# Substitutions in a minibinder against Rpo11

The site on Rpo11, a DNA-directed RNA polymerase subunit from Methanomassiliicoales, poses a problem of mixed chemistry: a binder must cover aliphatic and aromatic side chains spread over helices and strands while accommodating the charged and polar groups among them.

Target sequence: MEIHLVEKTEKTIKISFKEPDSTLIMPILDELDKNKDVKIVRYVDSHPELVEPMLIVEMREGSPVDAVKEAAMAVSQFFSAVETA

Starting minibinder, 93 residues: SEKAKYRKHFKIIKIAILRRLLEFMREIREANKEANGEEEEDEVIEEEEKELEGENEPITQEEINKSVDVAIEYFKKTGAIPPKKLPILKKLQ

Modelled complex:
Amino acid sequence: MEIHLVEKTEKTIKISFKEPDSTLIMPILDELDKNKDVKIVRYVDSHPELVEPMLIVEMREGSPVDAVKEAAMAVSQFFSAVETA
Amino acid sequence: SEKAKYRKHFKIIKIAILRRLLEFMREIREANKEANGEEEEDEVIEEEEKELEGENEPITQEEINKSVDVAIEYFKKTGAIPPKKLPILKKLQ
Repeated sequence: MEIHLVEKTEKTIKISFKEPDSTLIMPILDELDKNKDVKIVRYVDSHPELVEPMLIVEMREGSPVDAVKEAAMAVSQFFSAVETA
Repeated sequence: SEKAKYRKHFKIIKIAILRRLLEFMREIREANKEANGEEEEDEVIEEEEKELEGENEPITQEEINKSVDVAIEYFKKTGAIPPKKLPILKKLQ
């Protein structure tokens, strides 16, 4: 999976994916949707043969890049917690 | 011990998933570095890399497949996995 930064502002990030791994992206979307500091999260995959899928994150507060990293961390931490339980 | 049997399988799964997520976080960092032109320390990535330290033994696909089957059985019995995380587990196979 190859990731390209299409747009970045203080509160907004747009990331496109070449050969997206939906099994990885979908749980990350779920974690972002739960984050109260995230205003908008969208995964646009309407025409994958013509346009690469795109993740769009707009923040109420805080960095969108940090929010994406924290979402990935939360997915990882779920499986770490199962190990210790 | 029965608990020790499950711990080995859960450890194998954790390592496999963490490797995939670490690669994802590294790609986000590289994309952000290209946009900003400056490399920052990423404590999240460094912390996860430390968790992988000491896992020098190669894990085979056969071991992963077996461990996923065990974990799925456990999660069905206990209800301990959100449905949205189940596909990432099955993808390891």

All structures and binding outcomes here were predicted computationally, and none was measured. Each variant was built on the working design, the best up to that point, and compared with it. Residues belong to the binder unless marked as the target's.

## K11->R + K91->G

K11 in helix 1 rested against target E83, and K91 in helix 4 against target T23. The pair was predicted to boost binding and was kept. R11 retained the old contact, while G91 formed a backbone hydrogen bond to target T23. That bond may have helped, although neither substitution was tested alone.

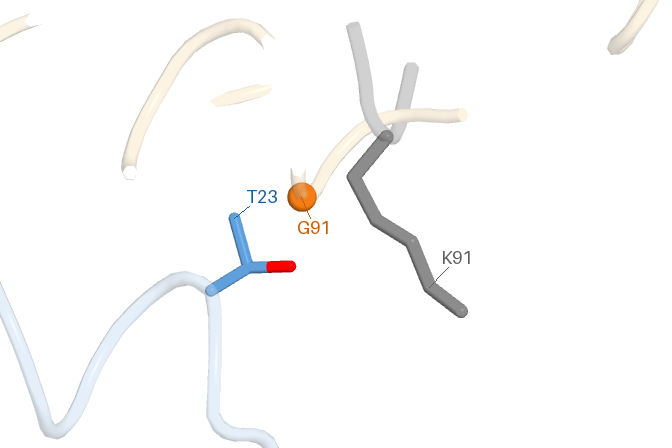
K91->G beside target T23, with the old side chain gray, the new residue orange and target residues blue. Dashes in these pictures mark polar contacts in a single prediction; a bond that most other predictions lack is treated as absent in the text.

## I17->G + I28->L

In helix 1, I17 contacted target F79 and I28 contacted target I3. Predicted binding improved, and both substitutions were carried forward. G17 only grazed target F79, L28 met target V68, and I88 and L89 gained contact with target F78. Removing bulk may have let neighboring side chains settle closer.

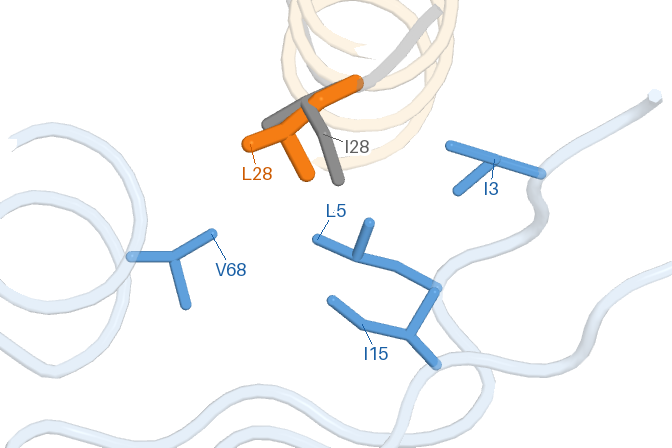
I28->L among target I3, L5, I15 and V68.

## F10->R + F24->W

F10 lay against target V82, while F24, further along helix 1, occupied a hydrophobic pocket of target M1, I3, F17, I28 and V68. This variant was predicted to boost binding and became the working design. R10 touched target V82 and E83 and hydrogen-bonded to the latter's backbone, which a phenyl ring cannot do. W24 filled much the same pocket as F24.

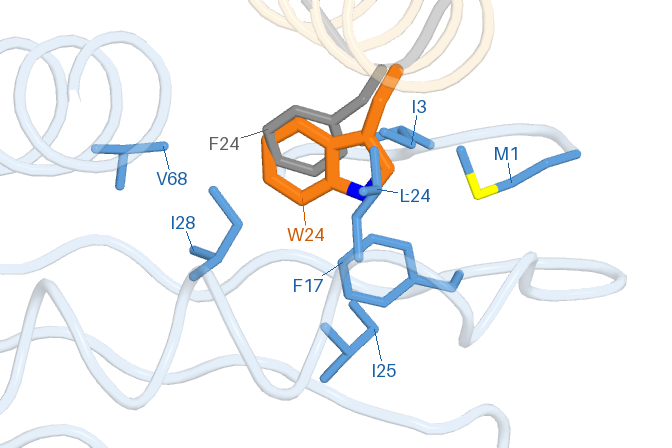
F24->W with target M1, I3, F17, I25, I28 and V68.

## G17->R + V44->E

G17 scarcely reached target F79, whereas V44 in helix 2 sat against target K69, A72 and M73. Together the substitutions were predicted to diminish binding sharply, and they were dropped. No reliable pose emerged, so crowding by arginine and a charge on a largely nonpolar patch remained conjectures.

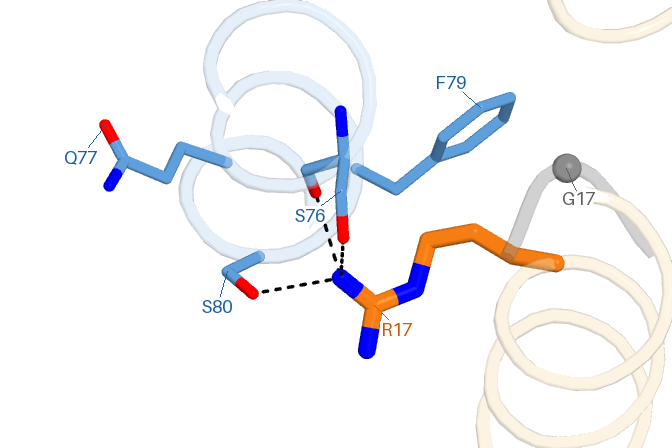
G17->R near target S76, Q77, F79 and S80.

## R10->I + I88->K

R10 engaged target V82 and E83, and I88 in helix 4 covered target P27, F78 and F79. A large loss of binding was predicted, and neither substitution was retained. I10 preserved the packing but lost the hydrogen bond. K88 turned toward target M26 and D30, forming a salt bridge that probably could not replace the lost interactions.

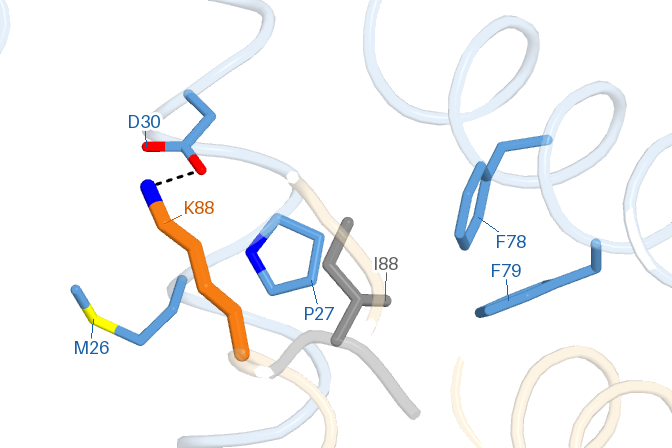
I88->K with target M26, P27, D30, F78 and F79.

## M25->L

M25 in helix 1 touched target K69 and A72. Leucine left predicted binding essentially unchanged, so methionine stayed. L25 still reached target A72, suggesting that either nonpolar side chain could cover this small residue.

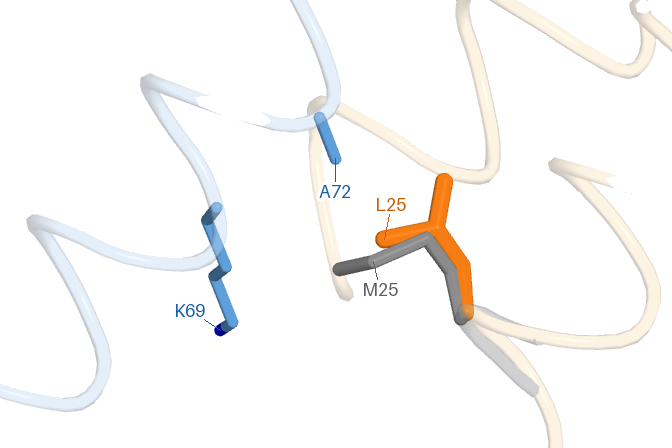
M25->L beside target K69 and A72.

## R10->F

This reversion removed the arginine that lay along target V82 and bonded to the backbone of target E83. It was predicted to diminish binding, and R10 was retained. F10 contacted both residues without that hydrogen bond. Despite new polar contacts elsewhere, the result suggested a preference for a side chain that both packs and donates a bond, consistent with the I10 variant.

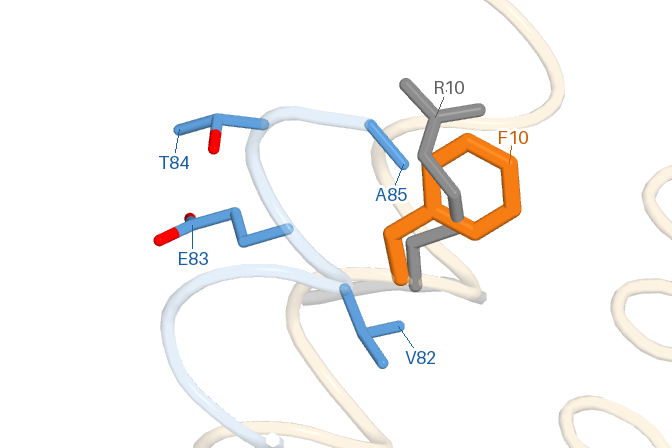
R10->F alongside target V82, E83, T84 and A85.

## Y74->M + L89->Y

Y74 in helix 3 brushed target A85, and L89 in helix 4 leaned on target F78. Predicted binding fell steeply, and the pair was discarded. M74 made no persistent target contact, Y89 moved to target F79, and I13 lost its contact there. The larger ring may have disturbed the packing, though the loss of Y74 could also have mattered.

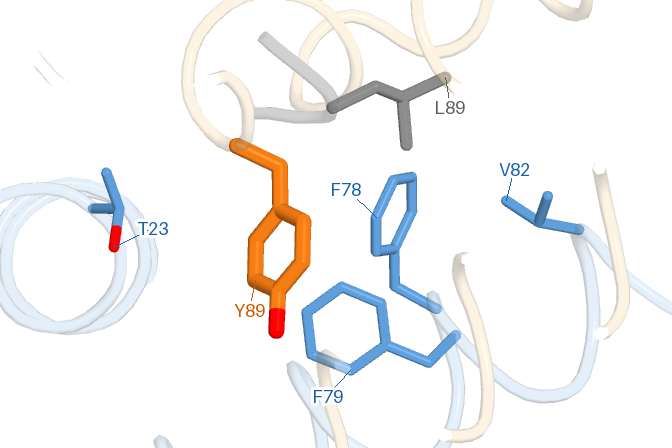
L89->Y among target T23, F78, F79 and V82.

## K14->L + G17->L

K14 in helix 1 ran along target F79, S80 and E83, forming a salt bridge with the last, while G17 made little contact. The leucines were predicted to diminish binding greatly and were not adopted. L14 touched only target E83, L17 met target F79, and the binder shifted. Lost charge pairing or crowding at position 17 could each have contributed.

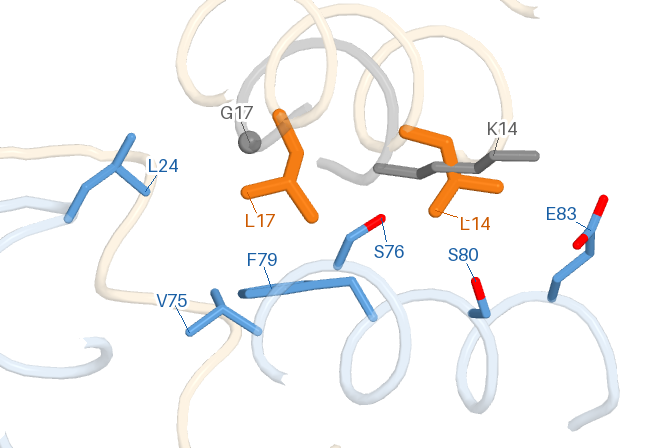
K14->L + G17->L facing target S76, F79, S80 and E83.

## W24->F

W24 was surrounded by target M1, I3, F17, I25 and V68. Restoring phenylalanine made no appreciable difference to predicted binding, and W24 remained. F24 stayed in the pocket, exchanging target I25 for target L24 and I28. Either ring apparently sufficed, pointing to R10 as the likelier source of the gain from F10->R + F24->W.

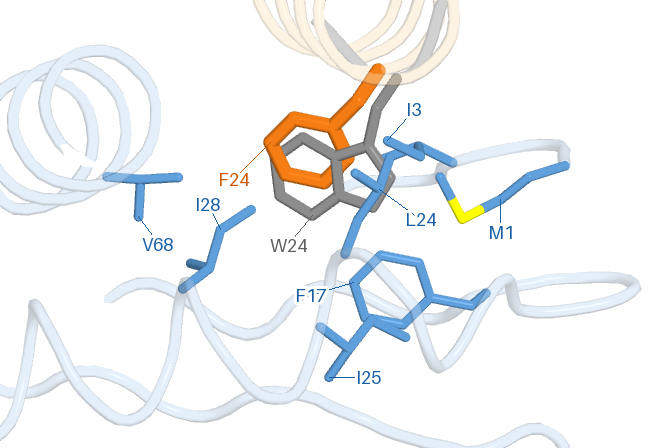
W24->F with target M1, I3, F17, L24, I25, I28 and V68.

## W24->F + A35->L

The same pocket reversion was combined with replacement of A35, which touched target L5. Predicted binding again held level, leaving the working design unaltered. F24 occupied the pocket, and L35 reached target K8 as well as target L5. The extra reach seemed to add little.

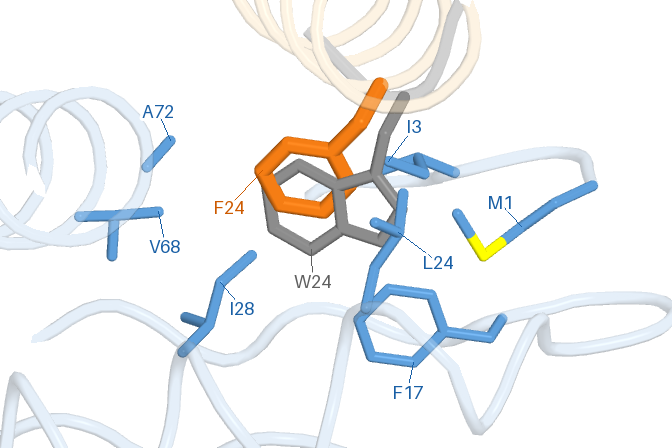
W24->F with target M1, I3, L24, I28, V68 and A72.

## I13->K + L18->N

In helix 1, I13 contacted target F79 and V82, and L18 contacted target S76 and F79. This variant was predicted to diminish binding severely and was set aside. It could not be placed on the target with confidence. Charged and polar groups were plausibly poor replacements for the hydrocarbon around target F79.

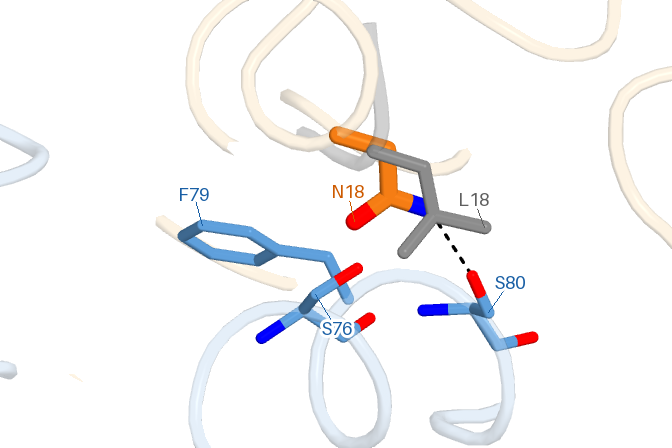
L18->N near target S76, F79 and S80.

## L21->P + I88->Y

L21 in helix 1 nestled among target L24, A72, V75 and S76, while I88 covered target P27, F78 and F79. Computed binding was far weaker, so both original residues stayed. P21 lost target V75, and Y88 left the aromatic pair to hydrogen-bond with target D30. Proline may have strained the helix, and tyrosine, like lysine before it, gave up potentially valuable hydrophobic contact.

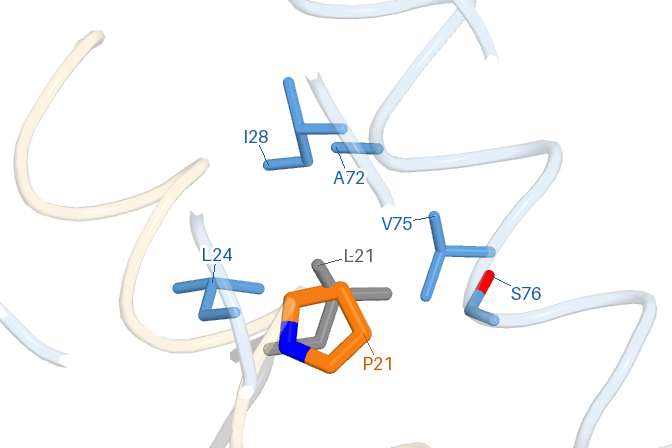
L21->P among target L24, A72, V75 and S76.

## E48->I

E48 in helix 2 made only glancing contact with target A72 and S76. Isoleucine was predicted to boost binding and entered the working design. I48 settled against target S76, probably fitting this uncharged surface better than a carboxylate, which is costly to strip of water.

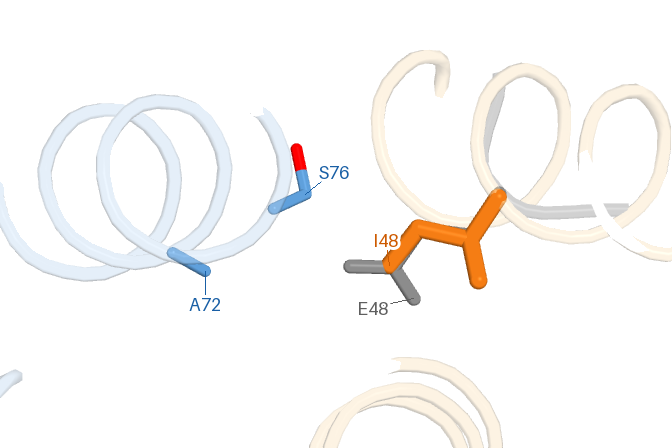
E48->I beside target A72 and S76.

## V44->L + I48->A

V44 contacted target K69, A72 and M73, and I48, a helical turn away, contacted target S76. The combination was predicted to diminish binding substantially and was rejected. L44 lost target K69, and A48 had no lasting contact. Both residues remained nonpolar, so side-chain size and shape appeared to matter along helix 2.

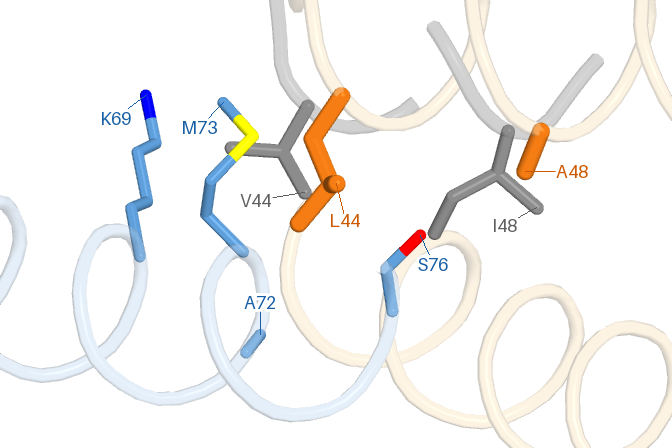
V44->L + I48->A opposite target K69, A72, M73 and S76.

## A31->N + I81->W

A31 in helix 1 touched target I3 and H4, and the loop residue I81 touched target F78 and A85. Predicted binding declined, and the pair was not kept. N31 hydrogen-bonded to the backbone of target I3 and L5, while W81 extended to target A81 and V82. These gains did not explain the decline, although I88 also lost contact with target F79.

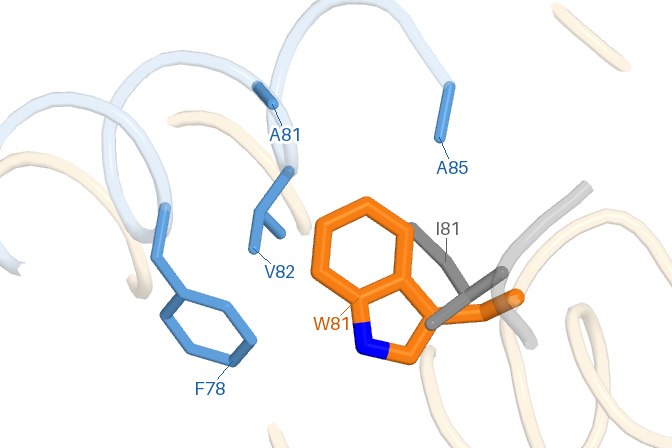
I81->W with target F78, A81, V82 and A85.

## The final design and the target's preferences

The best design carried F10->R + K11->R + I17->G + F24->W + I28->L + E48->I + K91->G. It was predicted to bind far better than the start, with a confidently modelled interface.

Final sequence: SEKAKYRKHRRIIKIAGLRRLLEWMRELREANKEANGEEEEDEVIEEIEKELEGENEPITQEEINKSVDVAIEYFKKTGAIPPKKLPILKGLQ

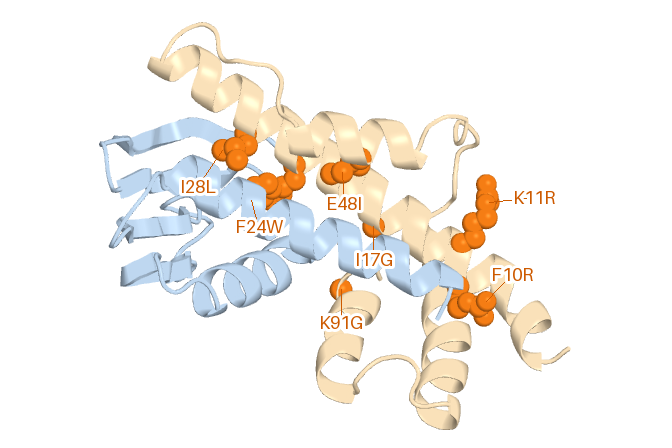
The final complex, with the target pale blue, the binder pale orange and side chains that differ from the start as orange spheres.

The predictions favored a broad hydrophobic face. At position 24, either phenylalanine or tryptophan suited the pocket around target I3, F17 and V68, with L21 nearby and methionine or leucine at position 25. I13, L18, I88 and L89 covered target F78, F79 and V82, while the branched V44 and I48 followed the target helix from K69 to S76. Basic side chains suited target E83, with R10 bonding to its backbone and K14 pairing with its charge. Glycine appeared preferable at position 17.

The predictions disfavored variants that put charged or polar groups into the aliphatic contacts, proline into helix 1 or bulk at position 17, or that resized positions 44 and 48 together. Additional contacts did not guarantee a predicted gain. The preferences for R10 and I48 rested on single substitutions and were the firmest, whereas those drawn from pairs could not be assigned to one residue.